# Mutating a nanobody against an acyl-CoA thioesterase

Target, an acyl-CoA thioesterase from the FCB group: MLMPKDTNGHGTIFGGVILSHLDIAGAVEARKHTTHRVVTVAIDKVEFIAPVEVGDLVSYYTKTERVGNSSVTVAIDVEAERADGTGTARVTLARAVYVAVDSRGNSVSL

Starting nanobody, numbered sequentially like the target: QVQLQESGGGLVQAGGSLRLSCAASGSIFIILLMDWDRQAPGKQRELVATISEDGDTNYADSVKGRFTISRDNAKNTVYLQMNSLKPEDTAVYYCNALFIYSASHPVLYWGQGTQVTVSS

Folding the sequences together gives this model.
Amino acid sequence: MLMPKDTNGHGTIFGGVILSHLDIAGAVEARKHTTHRVVTVAIDKVEFIAPVEVGDLVSYYTKTERVGNSSVTVAIDVEAERADGTGTARVTLARAVYVAVDSRGNSVSL
Amino acid sequence: QVQLQESGGGLVQAGGSLRLSCAASGSIFIILLMDWDRQAPGKQRELVATISEDGDTNYADSVKGRFTISRDNAKNTVYLQMNSLKPEDTAVYYCNALFIYSASHPVLYWGQGTQVTVSS
Repeated sequence: MLMPKDTNGHGTIFGGVILSHLDIAGAVEARKHTTHRVVTVAIDKVEFIAPVEVGDLVSYYTKTERVGNSSVTVAIDVEAERADGTGTARVTLARAVYVAVDSRGNSVSL
Repeated sequence: QVQLQESGGGLVQAGGSLRLSCAASGSIFIILLMDWDRQAPGKQRELVATISEDGDTNYADSVKGRFTISRDNAKNTVYLQMNSLKPEDTAVYYCNALFIYSASHPVLYWGQGTQVTVSS
């Protein structure tokens, strides 16, 4: 069995999976500001500080940082509580920007 | 606590079918995303199928046309219908889900896994 942070290690979750989850979490927060569909236009400052292991309880804490005319900026703090009881690790801190769109994909006011 | 319980795994001959179920226990406000992953011995864990809150689905290329993910919101259960099974589908299949309970933040939950073995 490979170490948890190896890319081909068993039991370790690839960063792409975590990124997709935090994007969804941010969209939930952004939807608090509009009834329109939102699309992600940017995700930045993603630093993977610790790995996520299968079985971890992973929490995606979100906070609205900025509300523009058609956009919402959300801070996302990802935390993993280890299944083996050894404690909690901060996985990543990210910031994402979401834009409200109509059915044709054009930006609209929130 | 929240638990995801997989069922429906087992031994099947190549060409056969199985239906996996993943039931979530507890009070759930909303299911944002449900995935089926699998891991064969000595291989990396791979995403098999996903279903979003809106019912949109995505599949790994290796299973397209053979597997179907679906959800029953009344039962908080997600299914993976696996048809035309091949020996290379042999793996432990895991359900995982991104959930919200009440006015809280999203949390990722994991199932324990169910073994699928396809004999040649």

All structures and binding outcomes here are computer predictions, not measurements.

## CDR3 along the target strand

The first variant carried H105L. In the nanobody's CDR3, His105 had hydrogen-bonded to target Ser59 and packed against Ser59, Tyr60 and Tyr61. Predicted binding declined, so the starting design remained the parent, the best design so far. No reliable pose emerged, but leucine cannot make that side-chain hydrogen bond, which may have mattered in this background.

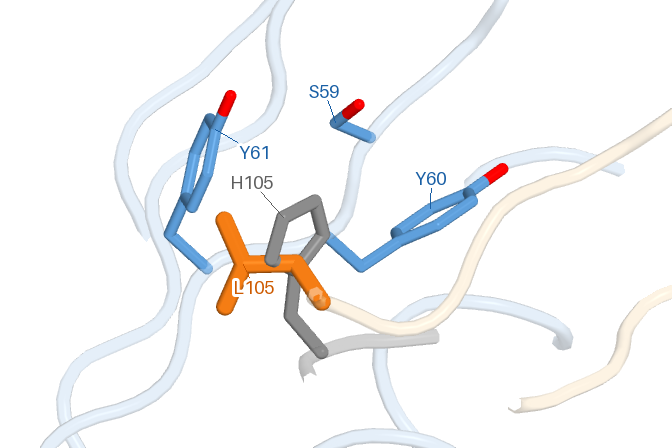
H105L laid onto the parent's pose near Ser59, Tyr60 and Tyr61, with the old side chain gray, the new one orange and target residues blue. Each close-up shows one of several predicted models, with close polar atoms joined by dashes; the text follows the consensus of the predictions, so the two can differ.

In L33M+L98P+P106E+V107Y, the replaced Leu33 had touched target Ile24, Leu98 had touched His21, Ile24 and Tyr60, and Val107 had touched Leu57. Pro106 had rested on Ala25 and paired its backbone with Tyr60. This variant was a weaker predicted binder than the parent, and its placement was uncertain. Proline at 98 may have distorted the loop's base, though no mutation was isolated.

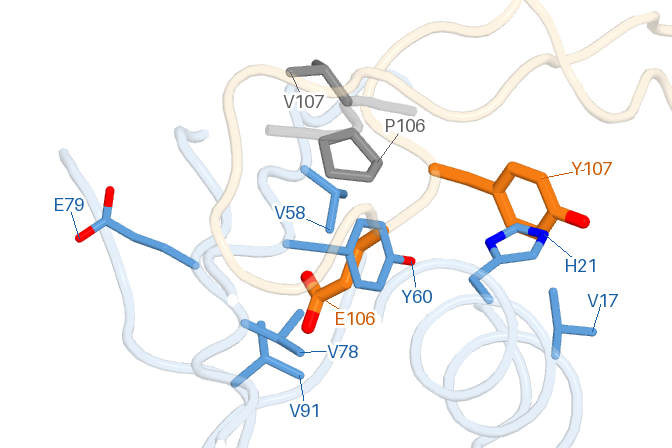
V107Y and P106E laid onto the parent's pose near target His21, Val58 and Tyr60.

L32N+V107I+L108I changed Leu32, which lay on the target's helical Ile24 and Val28, and Val107, on Leu57. It also replaced Leu108, which packed on His21 and Val58 and shared backbone hydrogen bonding with Val58. The variant underperformed the parent in predicted binding and could not be placed confidently. A polar asparagine facing hydrophobic residues was one possible cause.

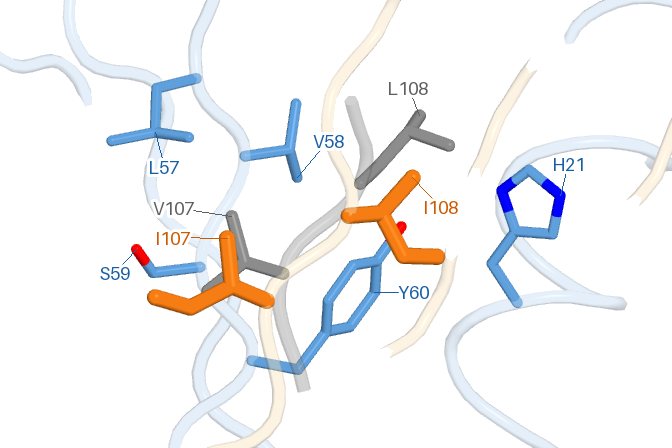
L108I and V107I beside target His21 and Leu57 through Tyr60.

V107A shortened the side chain lying against target Leu57. Modelled binding came out weaker than the parent's, with no dependable pose. Alanine's methyl group was probably too small to cover the leucine.

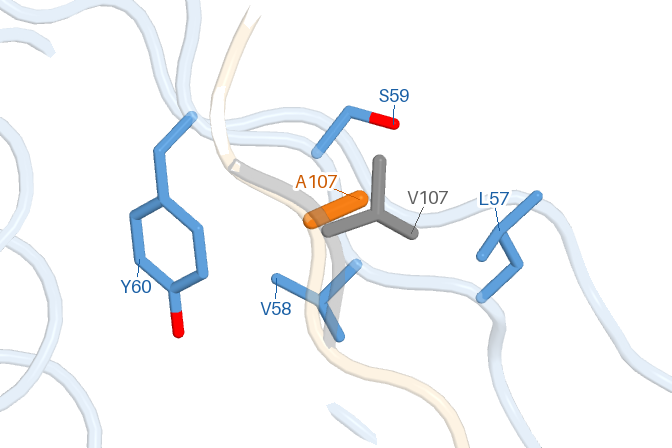
V107A beside target Leu57 through Tyr60.

L108Y put a ring where leucine had met target His21 and Val58. Predicted binding improved, and this variant became the parent. Tyr108 kept the His21 packing and the backbone bond to Val58, and gained a hydrogen bond to Lys5. The pose shifted, and framework Arg45 left target Val54. A broad ring with a polar tip plausibly suited the histidine and its surroundings.

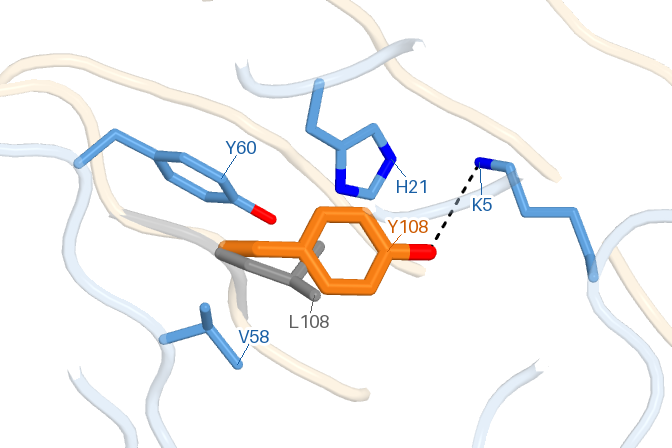
L108Y with target Lys5, His21, Val58 and Tyr60.

## The periphery and the strand's side chains

I30R altered a CDR1 residue with no steady target contact. The variant was a stronger predicted binder and became the parent. Arg30 only grazed target Val28, while the nanobody's Arg45 regained Val54, Glu53 lost its salt bridge to Arg31, and His105 left Tyr60. These contacts did not explain the gain.

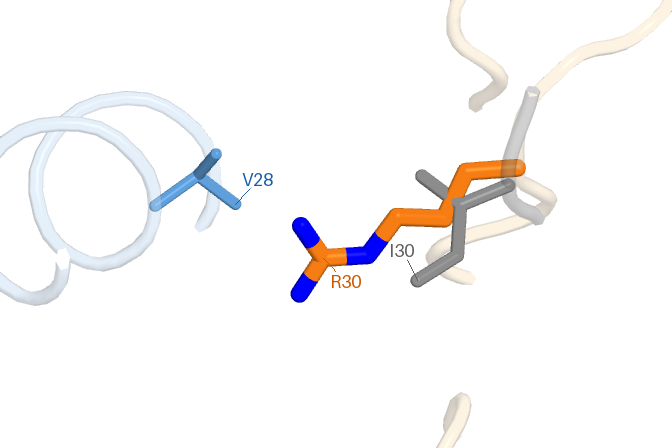
I30R near target Val28.

N58F replaced a CDR2 asparagine that had no lasting hold on the target. It roughly matched the parent in predicted binding and was not kept. The phenylalanine found no steady partner either.

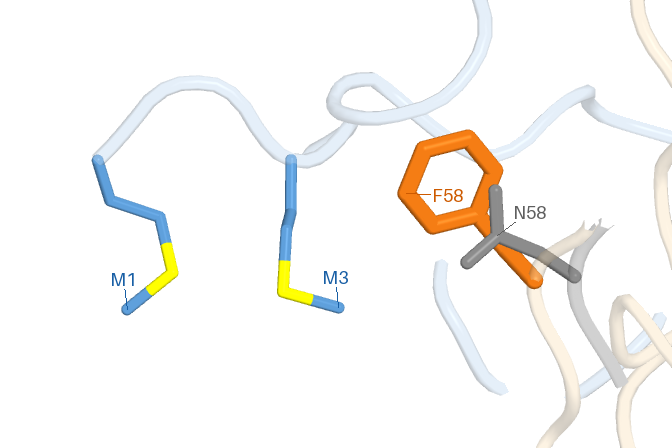
N58F near target Met1 and Met3.

H105L+V107R+Y109L changed His105, by now packing on target Ser59 and Tyr61 without its hydrogen bond, and Val107 and Tyr109, both on Leu57. Computed binding came out stronger, and all three mutations were carried forward. Both leucines preserved their predecessors' packing, and framework Trp110 added packing on target Asp56. Arg107 lay across Leu57 and Ser59 and hydrogen-bonded to Ser59.

Arginine's long aliphatic stem and polar end seemed suited to a leucine beside a serine. It may also have supplied the bond whose loss was suspected when H105L stood alone, although the mutations were not separated here.

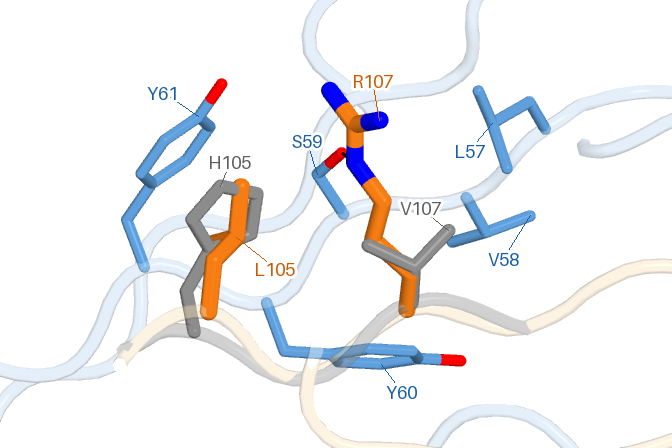
V107R and H105L along target Leu57 through Tyr61.

R30E+L33F+N58S+Y108F replaced Arg30, near the like charge of target Arg31, Leu33, which brushed His21 and Ile24, and the unengaged Asn58. It also altered Tyr108, which held His21 and Val58 but no longer Lys5. Predicted binding declined sharply. Yet Phe33 packed on His21 and Ile24, Phe108 kept the tyrosine's contacts, and Glu30 and Ser58 made no steady ones. The contacts offered no clear explanation.

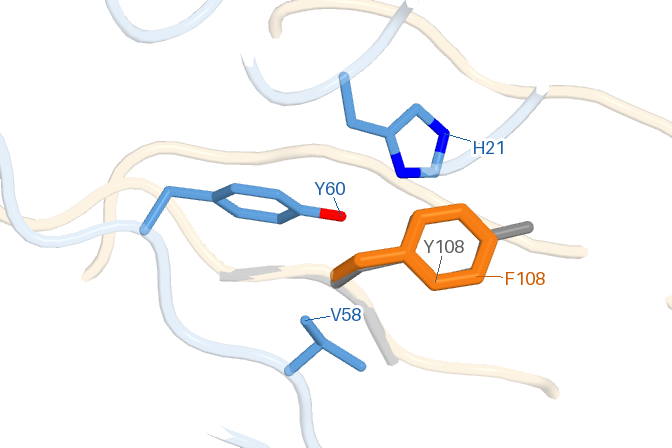
Y108F with target His21, Val58 and Tyr60.

P106A removed the ring resting on target Ala25, at a position whose backbone paired with Tyr60. The variant was about the same as the parent in predicted binding and was set aside. Ala106 kept the backbone bond but lost Ala25, and Leu109 left Leu57. Meanwhile, the backbone of nanobody Ala103 hydrogen-bonded to target Lys32, and Ser104 bonded to Glu29 and Lys32. These gains may have offset the lost packing.

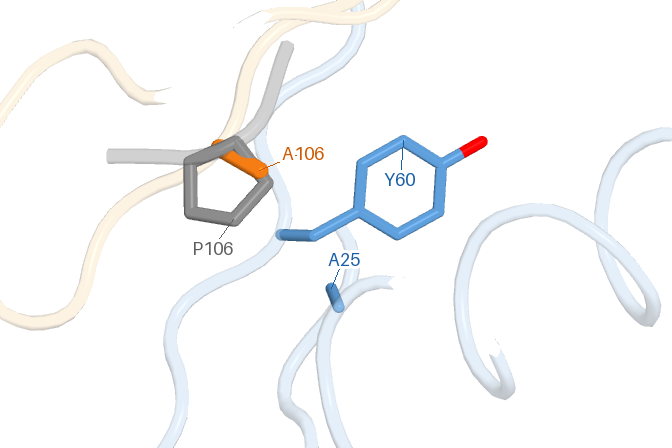
P106A with target Ala25 and Tyr60.

N58D placed a negative charge at the unengaged CDR2 position. It matched the parent in modelled binding, so the parent stayed. Aspartate likewise formed no steady contact.

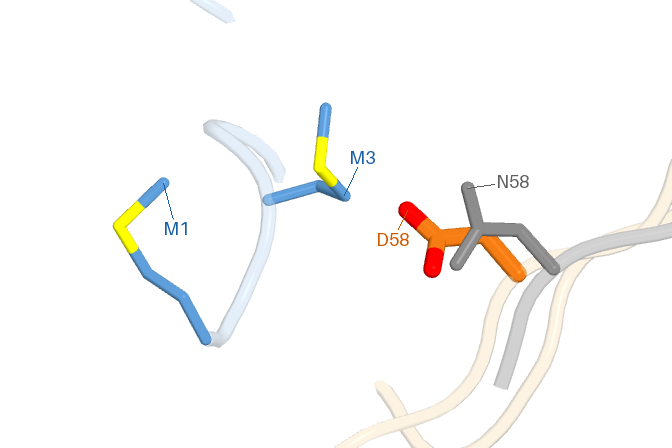
N58D near target Met1 and Met3.

N58L put a branched hydrophobic side chain at the same unengaged position. Predicted binding came out far weaker. Leu58 made no steady contact, and Leu109 lost target Leu57. That loss had also accompanied the neutral P106A, so the contacts did not account for the drop.

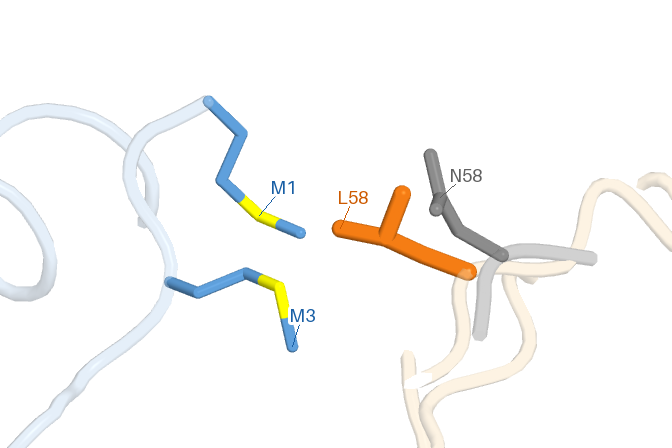
N58L near target Met1 and Met3.

## The CDR3 tip and the helical face

L105V shortened the residue spanning target Ser59 and Tyr61. Predicted binding declined. Val105 touched only Tyr61, suggesting that it lacked the reach to cover both. Elsewhere, Leu109 and Trp110 lost their packing on Leu57 and Asp56, respectively, while Arg45 gained a backbone hydrogen bond to target Thr7.

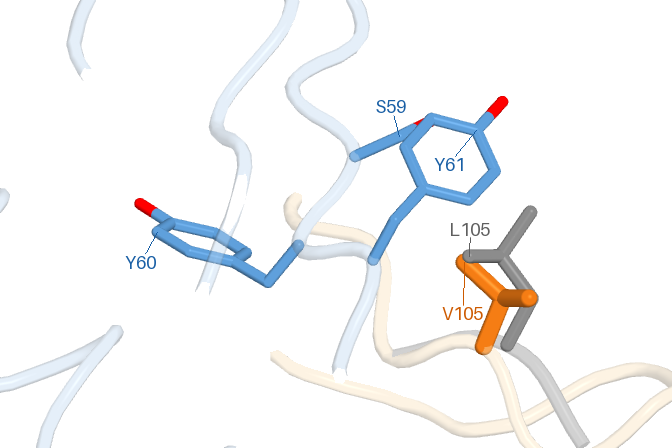
L105V beside target Ser59, Tyr60 and Tyr61.

T50S+N58Y+I100F+R107K changed two CDR2 residues without steady contacts, along with Ile100, on target Val28, and Arg107, on Leu57 and Ser59. The variant was a much weaker predicted binder and had no trustworthy pose. Phenylalanine might have crowded the helix, or lysine might have imitated arginine poorly, but neither was tested alone.

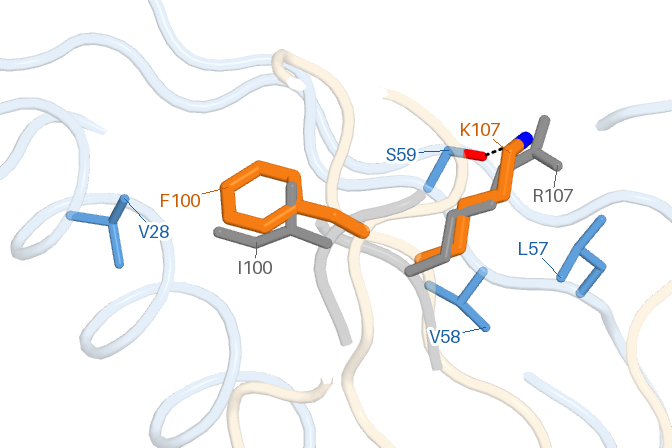
R107K and I100F with target Val28, Leu57, Val58 and Ser59.

R30L+L105D+R107N replaced Arg30, near target Arg31, and the Leu105 and Arg107 side chains covering Leu57, Ser59 and Tyr61. It greatly underperformed the parent in predicted binding, and its position on the target was unresolved. Short polar residues at 105 and 107 would probably have covered this largely hydrophobic surface poorly.

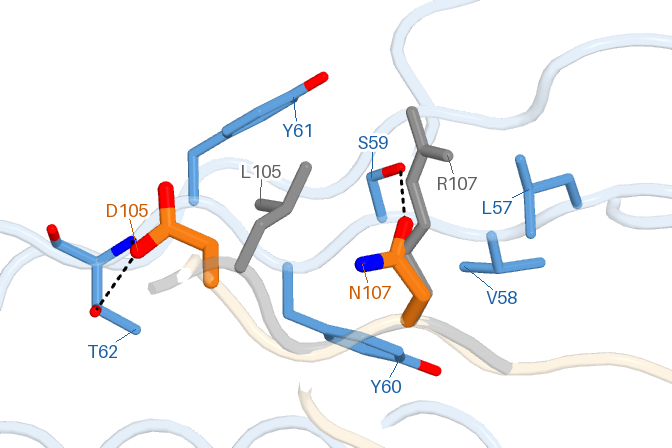
R107N and L105D along target Leu57 through Thr62.

N58D+L98F+A103P+P106A changed Asn58 and Ala103, neither in steady contact, Leu98, against target His21, Ile24 and Tyr60, and Pro106, against Ala25 and the Tyr60 backbone. Predicted binding came out stronger, making this the parent. Phe98 kept the leucine's partners, Ala106 kept only the backbone bond, and Asp58 stayed unengaged. The Pro103 backbone hydrogen-bonded to target Lys32, while Ser104 bonded to Lys32 and, through backbone hydrogen bonds, to Thr62.

Phenylalanine may have filled its site more fully, and relocating the proline may have shaped the loop to extend its strand pairing. N58D and P106A had each been neutral alone, which pointed to L98F, A103P or the combination.

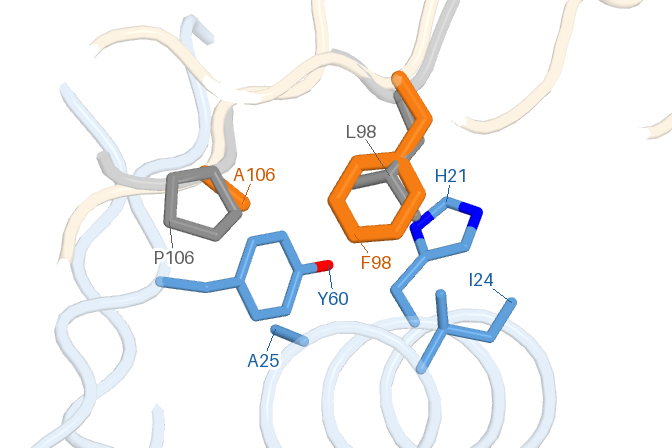
L98F and P106A with target His21, Ile24, Ala25 and Tyr60.

## CDR2 and the paired strand

D56E lengthened a CDR2 side chain that had no steady target partner. Predicted binding held steady, and the mutation was not kept. Glu56 retained the charge and remained away from the target.

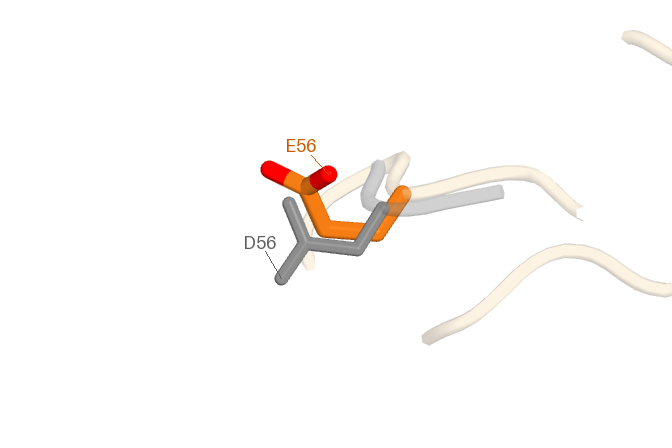
D56E, with no target residue close enough to be drawn.

S104T+L105V+A106L+Y108I altered Ser104, bonded to target Lys32 and Thr62, and Leu105, on Ser59 and Tyr61. It also changed Ala106, paired with Tyr60, and Tyr108, on His21 and paired with Val58. The variant was a far weaker predicted binder.

The backbone pairing survived, Leu106 reached Ala25, and Ile108 packed on His21 and Tyr60. However, Thr104 lost Lys32, Val105 lost Ser59, and nanobody Leu32 left Ile24. Framework Asp37 also approached the like charge of target Asp6. L105V had lowered predicted binding alone and probably contributed.

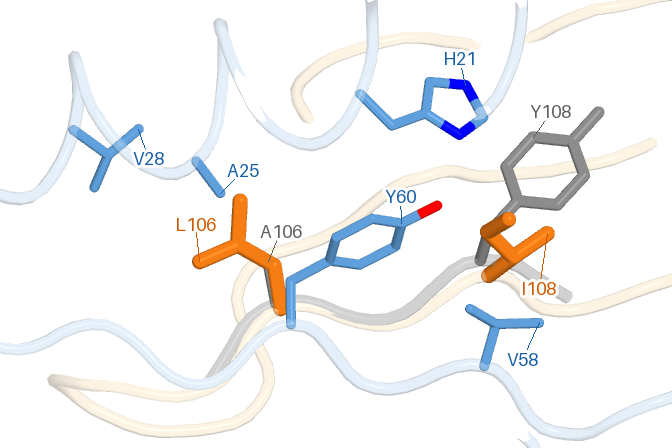
Y108I and A106L with target His21, Ala25, Val28, Val58 and Tyr60.

L105F enlarged the side chain on target Ser59 and Tyr61. It underperformed the parent in predicted binding. Phe105 kept only Tyr61, and Ile100 left Val28. Pro103 and Ser104 lost their hydrogen bonds to Lys32, although Pro103 now packed on it, Ser104 bonded to Glu29, and Trp110 bonded to the Asp56 backbone. The ring may have displaced the loop tip.

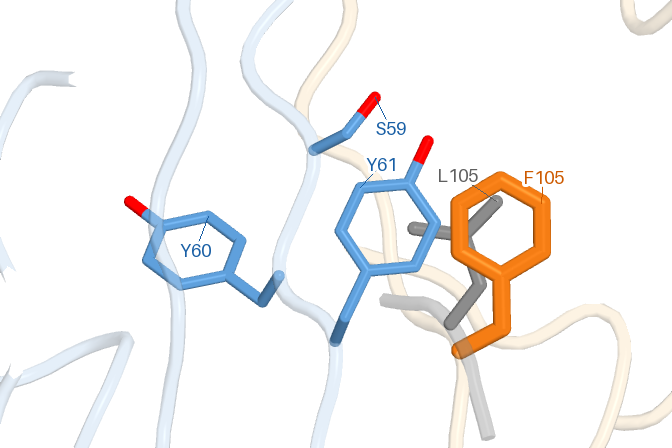
L105F beside target Ser59, Tyr60 and Tyr61.

## The whole interface

The best design carried I30R+N58D+L98F+A103P+H105L+P106A+V107R+L108Y+Y109L. It was predicted to bind far better than the starting nanobody, with a confidently modelled interface.

Final sequence: QVQLQESGGGLVQAGGSLRLSCAASGSIFRILLMDWDRQAPGKQRELVATISEDGDTDYADSVKGRFTISRDNAKNTVYLQMNSLKPEDTAVYYCNAFFIYSPSLARYLWGQGTQVTVSS

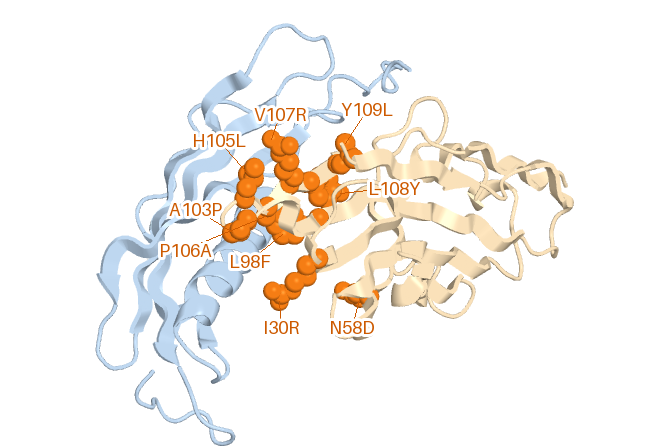
The final complex, with the target pale blue, the nanobody pale orange and side chains that differ from the start as orange spheres.

The predictions favored a CDR3 that paired like an extra β-strand with the target, using nanobody positions 104, 106 and 108 against Thr62, Tyr60 and Val58. Along that strand, they favored leucine at 105 spanning Ser59 and Tyr61, together with arginine at 107 covering Leu57 and hydrogen-bonding to Ser59. Position 106 accepted proline or alanine.

Toward the helix, the favored design placed aromatic Phe98 and Tyr108 against target His21, with hydrophobic Leu32 and Ile100 covering the Ile24 and Val28 patch. Pro103 and Ser104 offered hydrogen bonds to Lys32, and framework Trp110 covered Ile13 and Val54 through Asp56. Several of these residues arrived together or were never varied alone, so their individual worth remained uncertain.

The predictions argued against valine or phenylalanine at 105, alanine at 107 and, less directly, short polar residues at both. No single mutation at the unengaged CDR2 positions improved predicted binding, and leucine at 58 was strongly disfavored for reasons the contacts did not reveal.